# Tuning a minibinder against LprI, one step at a time

Our target is a lysozyme inhibitor LprI N-terminal domain-containing protein from Acetobacteraceae.

Target sequence: MVALVAAATASPALAGPNEDTFFEAGYTMCDAHMLQLAYDDDLMNRVMRNAAEKLRRGDGARVAADVERGRQMNRYEARRCPADEVYSAEQILLFAKYWRMDSISETRAKLSGNLVRGDHKNSLEAINDAR

Starting minibinder: GKIEIFELILKKQEEVRKTPKEDKEKIREILRELAEELEKKAEEVEDPEVKKLYREKKEQVEEFIEEQKDNIDPGEVRNHFHNLLWFI

In silico complex, binder last:
Amino acid sequence: MVALVAAATASPALAGPNEDTFFEAGYTMCDAHMLQLAYDDDLMNRVMRNAAEKLRRGDGARVAADVERGRQMNRYEARRCPADEVYSAEQILLFAKYWRMDSISETRAKLSGNLVRGDHKNSLEAINDAR
Amino acid sequence: GKIEIFELILKKQEEVRKTPKEDKEKIREILRELAEELEKKAEEVEDPEVKKLYREKKEQVEEFIEEQKDNIDPGEVRNHFHNLLWFI
């Protein structure tokens, strides 16, 4: 009887969409980027599929550990997440142009630093002026 | 520079957003056009760091197209563009 329960559980998990599994577990796009760092894999969908498979098999502890490992491997990359969760790609481009920055990564880092310090006003004024 | 790479990818993302999700051949065409434009720009640019980034993005797009050769998943296309825009 125990084997029948395990088999039924595994079948639906293999059929579900990987994106929904990953986000429904509470992970974000930034967490996917951290997995890219941890696995040295430049294809986000591949890391999301691998993580979703682990989640469906009940190995969420490994996924969480790998996300944390990615954050520790490159804390500057991890610090960009707040900006990406608040601003659209179009807005980030406007910020980069306004500040005359040639690096979107650095623009995200500056925006994220402002958000963490509670300095939203300067960022919003920069976007309004750029328009 | 690197801003131009971001602008190019963002422009193609908008083209995909305006394309009906069912029109998978058009989405595939937009992705192929992106890969072609990335290589064209890579050939024109002199800065080796920028040239390398153009080619890295091109390779990511080409790998994605091969991954999706049997079926285009709209959610995975969205994630792919987010990924392309992230590492600039």
């Amino acid at each position: 009887m125990v084997a029948l329960v395990a088999a039924a559980t595994a079948s639906p998990a293999l059929a579900g969409p990987n994106e929904d599994t990953f986000f429904e577990a509470g992970y974000t796009m930034c967490d996917a980027h951290m997995l890219q760092l941890a696995y040295d894999d430049d294809l986000m969908n591949r890391v999301m599929r691998n993580a979703a498979e682990k989640l469906r098999r009940g190995d969420g502890a490994r996924v969480a550990a790998d996300v944390e490992r990615g954050r520790q491997m490159n804390r500057y990359e991890a610090r960009r997440c707040p900006a990406d969760e608040v601003y659209s790609a179009e807005q980030i481009l406007l910020f980069a142009k306004y500040w005359r920055m040639d690096s979107i990564s650095e623009t995200r880092a500056k925006l994220s630093g402002n958000l963490v310090r509670g300095d939203h006003k300067n960022s919003l004024e920069a976007i309004n002026d750029a328009r | 520079g690197k801003i131009e790479i971001f602008e190019l990818i963002l422009k193609k993302q908008e083209e995909v957003r305006k394309t009906p999700k069912e029109d998978k051949e058009k989405i595939r065409e937009i992705l192929r056009e992106l890969a072609e434009e990335l290589e064209k720009k890579a050939e024109e640019v002199e800065d080796p760091e920028v040239k390398k980034l153009y080619r890295e993005k091109k390779e990511q797009v080409e790998e994605f197209i091969e991954e999706q050769k049997d079926n285009i998943d709209p959610g995975e296309v969205r994630n792919h563009f987010h990924n392309l825009l992230w590492f600039i």

Every structure and binding effect here is a computed prediction, not an experimental finding.

## 1. E67M

We begin with E67M, in the binder's third helix, and predicted binding is reduced. Glu67 forms a salt bridge with the target's Arg49, whereas uncharged methionine finds no lasting partner. Bridges to the target's Arg46 and Glu90 also disappear. An acid seems useful here, and the starting design remains our reference.

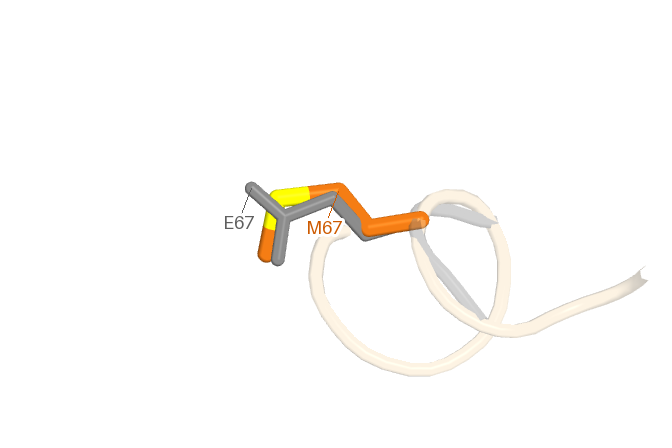
E67M, with the old binder overlaid on the new pose: old side chains are gray, new ones orange and target residues blue, though none is close enough to draw here. Dashes in these pictures mark polar contacts in a single prediction; some don't hold up in repeat predictions, and the text doesn't count them.

## 2. K2Y and E14K

Next come K2Y and E14K in the first helix, together a predicted loss. Lys2 only grazes the target's Asp102, and Glu14 sits near the like-charged target Glu90. Reversing that charge sounds attractive, but the variant cannot be placed reliably, so its contacts offer no explanation.

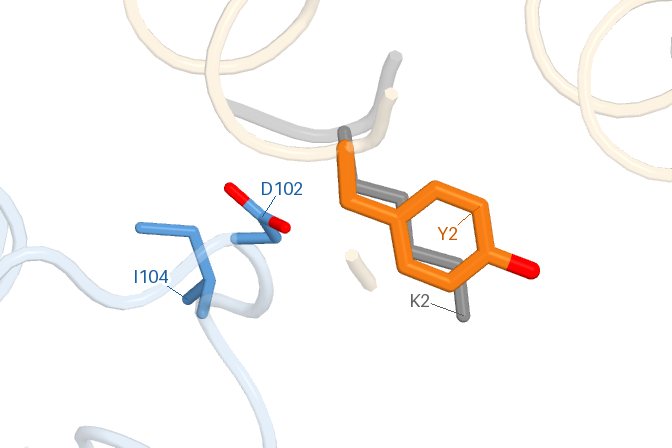
K2Y with target Asp102 and Ile104.

## 3. F87R

F87R, in the binder's C-terminal tail, gives a large predicted gain. Phe87 simply rests against the target's Gln36. Arginine hydrogen-bonds to that glutamine and reaches target Glu77 for a salt bridge, while the backbone of binder Ile88 gains a hydrogen bond to target Ser105. A long, positive side chain apparently suits this polar patch better than a ring. This becomes the reference.

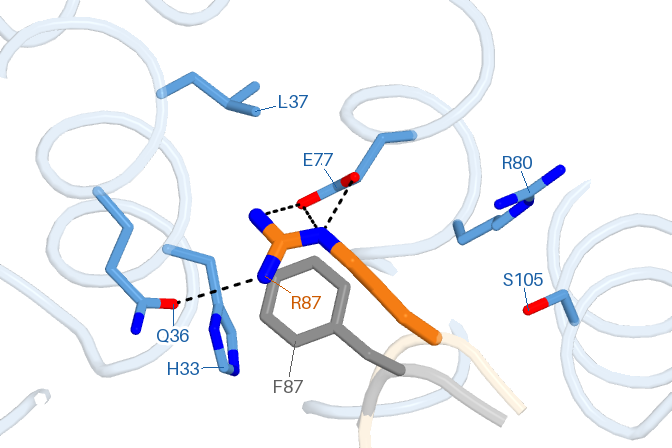
F87R with target residues including Gln36, Glu77 and Ser105.

## 4. N79I and R87D

Now we pair N79I, in the fourth helix, with R87D, and predicted binding is sharply reduced. Isoleucine nestles among the target's Phe23, Met29, Met44 and Met48, but gives up Asn79's hydrogen bond to target Glu19. Asp87 loses the links to target Gln36 and Glu77. Undoing the charge pair is a plausible cause, though either mutation could contribute.

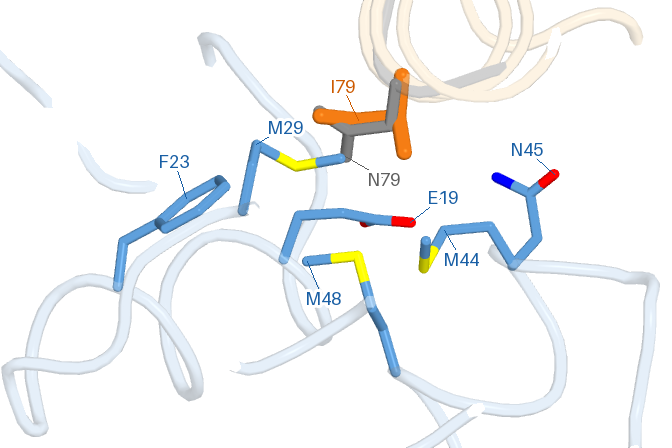
N79I with target Glu19, Phe23, Met29, Met44, Asn45 and Met48.

## 5. F64W

F64W, in the third helix, is expected to hurt. Phe64 lies against the target's Leu43 and Asn45. The larger tryptophan holds no stable contact, and binder Glu67 loses its bridge to target Arg49. Perhaps the bigger ring fits poorly.

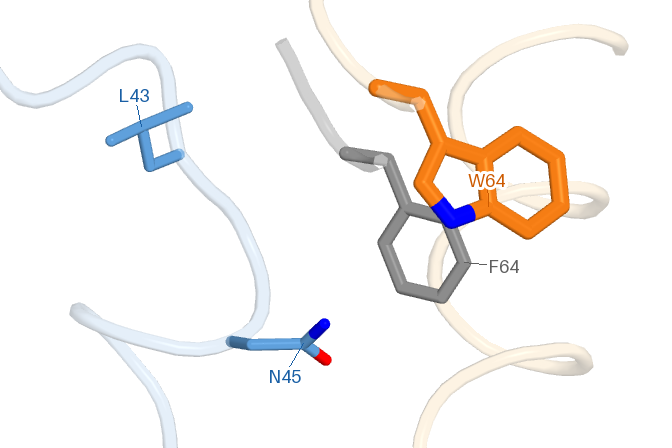
F64W with target Leu43 and Asn45.

## 6. F64L

What about F64L at the same position? The predicted effect is negative. Leucine also loses touch with target Leu43 and Asn45, and the bridge to Arg49 goes again. With both a larger and a smaller replacement faring worse, phenylalanine's particular shape seems to matter.

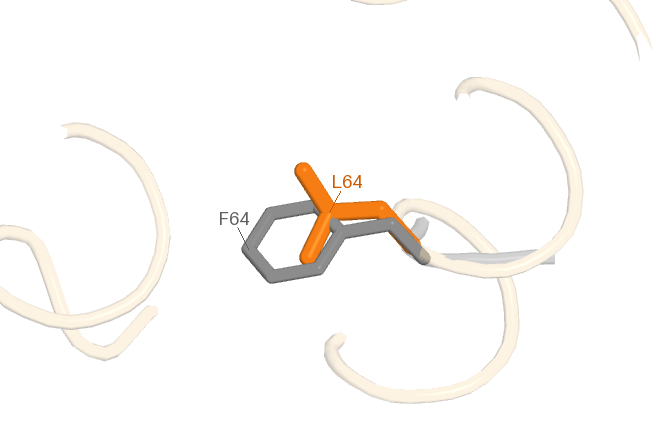
F64L, with the old binder overlaid on the new pose and no target residue near enough to draw.

## 7. K2H and L10F

Combining K2H and L10F in the first helix brings a large predicted loss. In the reference, Lys2's backbone hydrogen-bonds to target Asp102, and Leu10 sits against target Ala89, Glu90 and Leu93. A ring might crowd that spot, but the variant has no dependable binding arrangement to check this against.

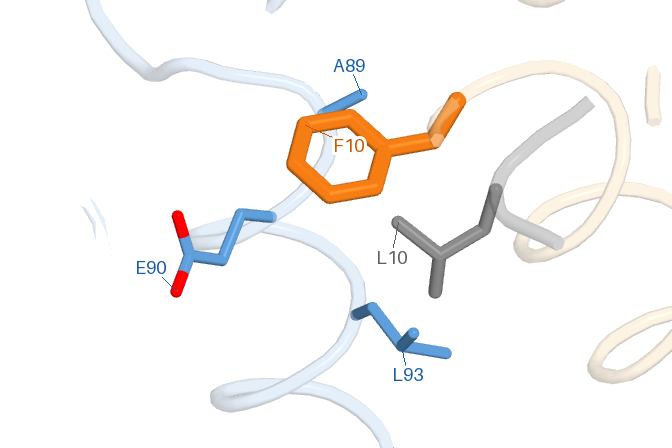
L10F with target Ala89, Glu90 and Leu93.

## 8. H82S and N83D

With H82S and N83D in the fourth helix, predicted binding is reduced. Serine still touches target Met29 but lacks His82's hydrogen bonds to target His33 and Asp84. Asp83 stays against target Met44 while losing the bonds to Gln36 and the backbone of Asp42. Unlike asparagine, aspartate has no side-chain hydrogen to donate, which may be part of the cost.

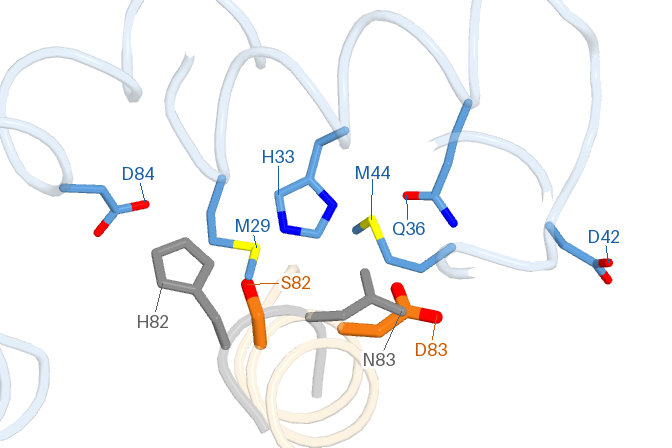
H82S and N83D with target Met29, His33, Gln36, Asp42, Met44 and Asp84.

## 9. Q60I and E76D

We turn to Q60I in the third helix and E76D in the fourth, and predicted binding is improved. Gln60 hardly reaches the target's Asp42, whereas isoleucine rests against it. The shorter Asp76 keeps its contact with target Asn45, though it lies near the like-charged Glu19. Closer packing at position 60 may help, but we cannot divide the credit. Both mutations join Arg87 in the new reference.

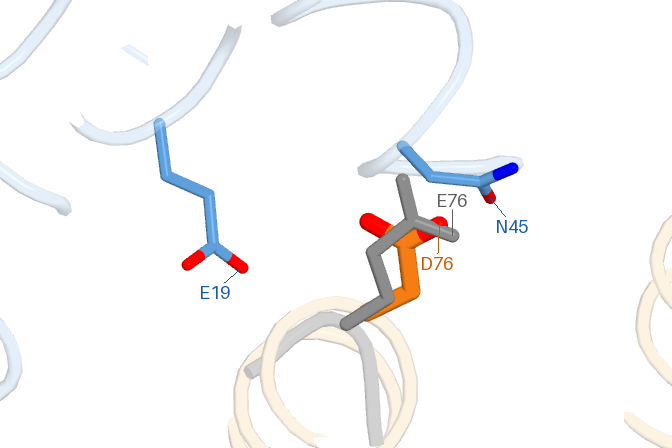
E76D with target Glu19 and Asn45.

## 10. R78K

R78K, in the fourth helix, leaves predicted binding essentially unchanged. Arg78 forms a salt bridge with target Glu19, and lysine has no persistent target contact. That bridge therefore looks dispensable. We keep the reference.

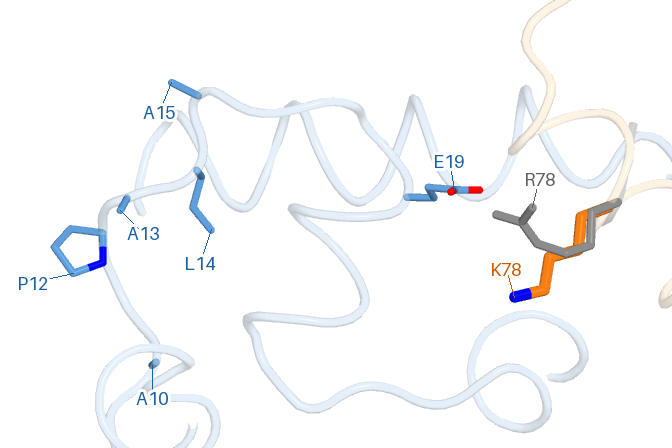
R78K with target residues including Ala10, Leu14 and Glu19.

## 11. R78M and L85E

For R78M with L85E, both in the fourth helix, the predicted effect is strongly negative. Methionine drops the bridge to target Glu19, but so did lysine, at no evident cost. Glu85 keeps the backbone hydrogen bond to target Arg108, while binder His82 loses its hold on target His33 and Asp84. Both mutations make the binder more negative, and one replaces a hydrophobic side chain, but the contacts do not settle the cause.

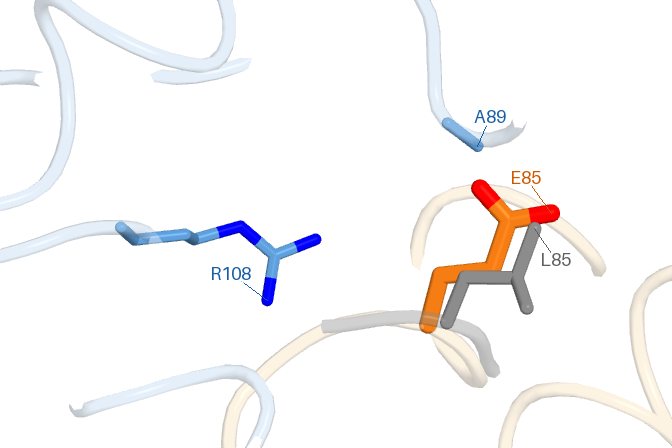
L85E with target Ala89 and Arg108.

## 12. K2R and H82Q

K2R and H82Q together are predicted to be about neutral. Arg2 trades the backbone bond to target Asp102 for contact with Ser103. Gln82 retains target Met29 but loses the bonds to His33 and Asp84. Those bonds thus seem optional, which shifts suspicion in step 8 toward N83D or serine's small size. The reference stands.

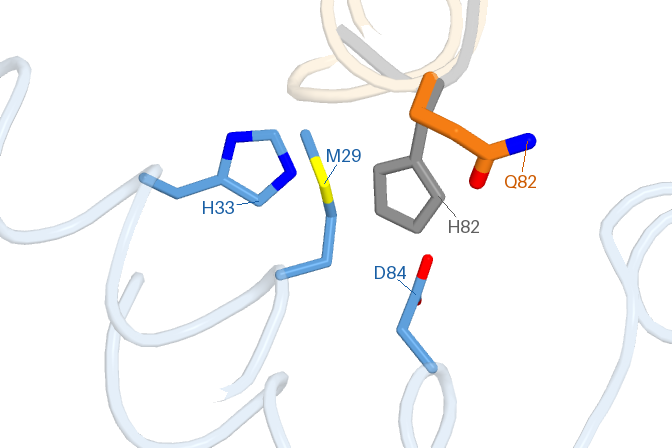
H82Q with target Met29, His33 and Asp84.

## 13. E67M and I88D

Here E67M returns alongside I88D, at the binder's last residue, and the predicted loss is large. In the reference, Glu67 engages target Leu43, Asn45 and Arg49. Ile88 lies against target Ile104 and makes backbone hydrogen bonds with Ile104 and Ser105. The variant's placement is too uncertain to interpret. E67M was unfavorable alone, and putting a charge beside Ile104 may add to the damage.

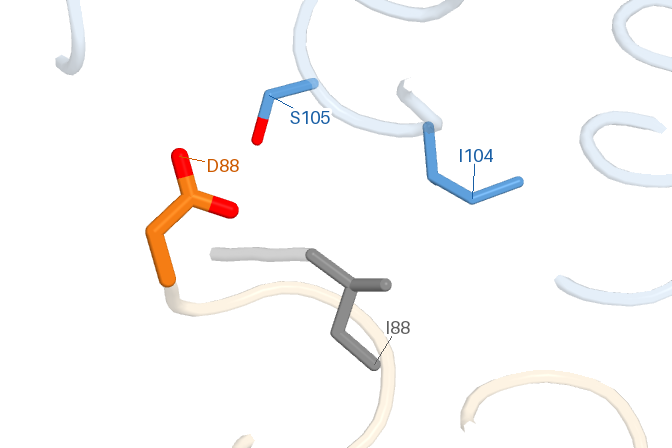
I88D, overlaid on the earlier design's pose, with target Ile104 and Ser105.

## 14. F6Y and R87D

F6Y, in the first helix, combined with R87D is expected to hurt substantially. Tyrosine preserves Phe6's contacts with target Ala89, Leu93 and Ile104, and adds a hydrogen bond to Ala89's backbone. Asp87 abandons target Glu77 for a salt bridge with Arg80 and a hydrogen bond to Ser105. Both variants carrying R87D fare much worse, so it is the likelier cause, though it is never tested alone.

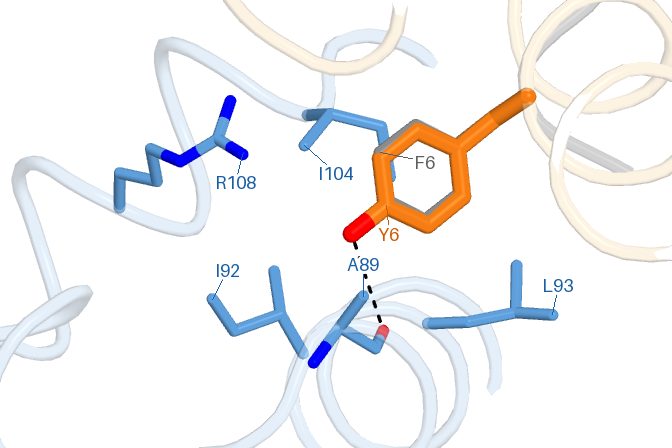
F6Y with target Ala89, Ile92, Leu93, Ile104 and Arg108.

## 15. I60R and D76E

Now take I60R and D76E: predicted binding is greatly reduced. Arg60 adds a salt bridge to target Asp42, and the restored Glu76 bridges to target Arg49. Meanwhile binder Glu63 loses target Leu43 and Arg46, and binder Phe64 loses target Asn45. The new charge pairs may come at the expense of the third helix's fit.

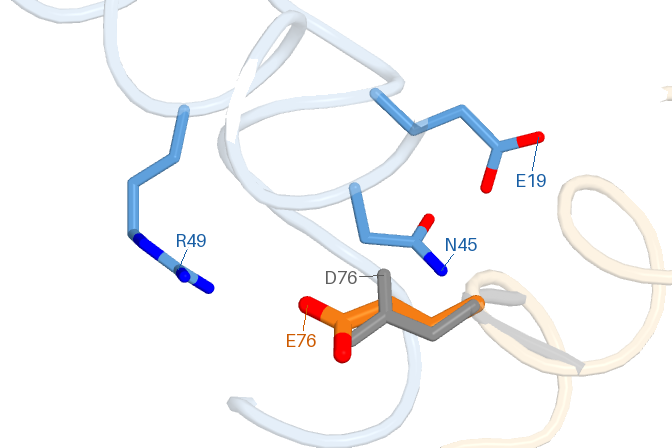
D76E with target Glu19, Asn45 and Arg49.

## 16. I60V and E63Q

With I60V and E63Q in the third helix, predicted binding is effectively unchanged. Valine touches target Asp42 as isoleucine does. Gln63 stays against target Leu43 without the salt bridge to Arg46, suggesting that this charge pair is not essential. We stay with the reference.

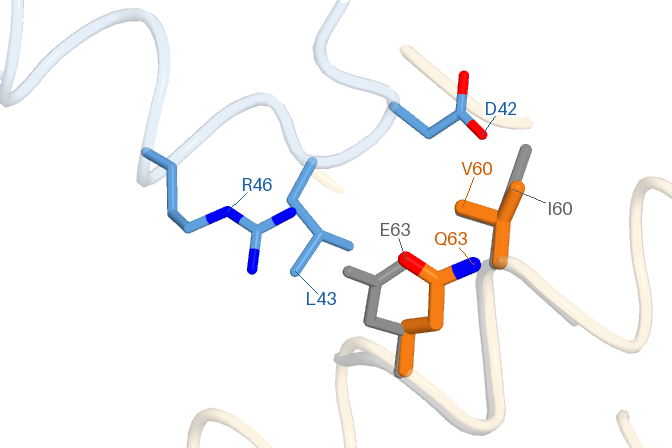
I60V and E63Q with target Asp42, Leu43 and Arg46.

## 17. K2F and I88T

K2F and I88T, at opposite ends of the binder, produce a large predicted loss. Phe2 touches target Ser103 instead of bonding to Asp102, much as Arg2 did without penalty. The smaller, more polar Thr88 only brushes target Ile104 and Arg108, and its backbone hydrogen bonds are gone. A loosened tail is a reasonable explanation, although a ring at position 2 could also contribute.

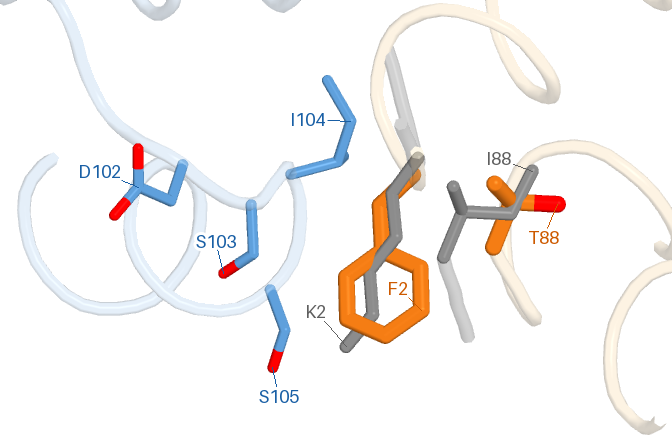
K2F and I88T with target Asp102, Ser103, Ile104 and Ser105.

## 18. I3L

I3L, in the first helix, makes no appreciable difference to predicted binding. Leucine keeps the contacts with target Asp102 and Ile104 and exchanges Leu93 for Ala96. This patch seems to accept either hydrophobic shape, and the reference keeps Ile3.

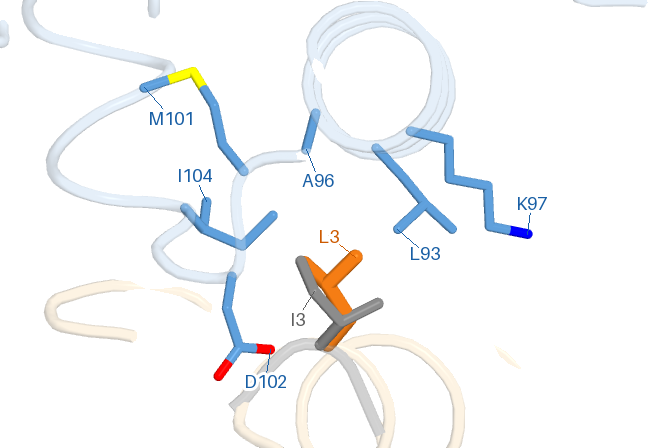
I3L with target residues including Leu93, Ala96, Asp102 and Ile104.

## What this target wants

The best design is the reference from step 9, carrying Q60I, E76D and F87R. Its interface is modelled with confidence, and its predicted binding is greatly improved over the start.

Final sequence: GKIEIFELILKKQEEVRKTPKEDKEKIREILRELAEELEKKAEEVEDPEVKKLYREKKEIVEEFIEEQKDNIDPGDVRNHFHNLLWRI

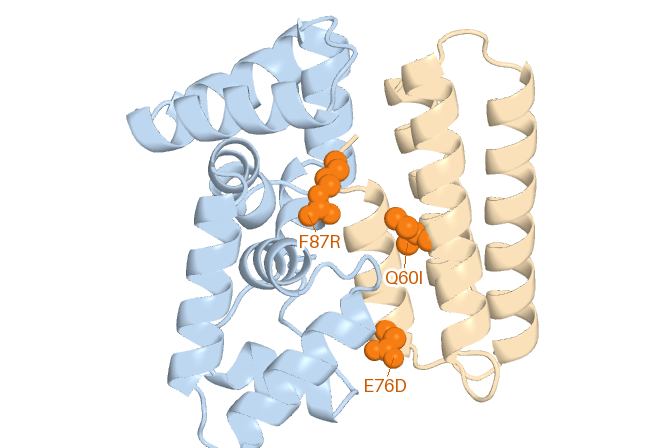
The final complex, with the target pale blue, the binder pale orange and side chains that differ from the start as orange spheres.

Most clearly, the predictions favor arginine at binder position 87, facing target Glu77. In the third helix, they favor phenylalanine at 64 against target Asn45 and glutamate at 67 opposite target Arg49.

Paired mutations give more tentative guidance. The predictions lean toward isoleucine or valine at binder position 60 together with aspartate at 76, hydrogen-bonding asparagines at 79 and 83, and leucine at 85. Hydrophobic binder residues at 3, 6, 10 and 88 cover the target's Leu93 and Ile104 patch. Binder Trp86, never varied, lies among target His33, Glu77, Arg80 and Arg108. Conservative changes at binder positions 2, 3, 63, 78 and 82 appear tolerated.

Designs are predicted to fare worse with acids at 83, 85 or 87, polar replacements at 88, or rings at 2 or 10, though each comes with another mutation. And an added salt bridge is no guarantee of a predicted gain, especially when neighboring residues lose their fit.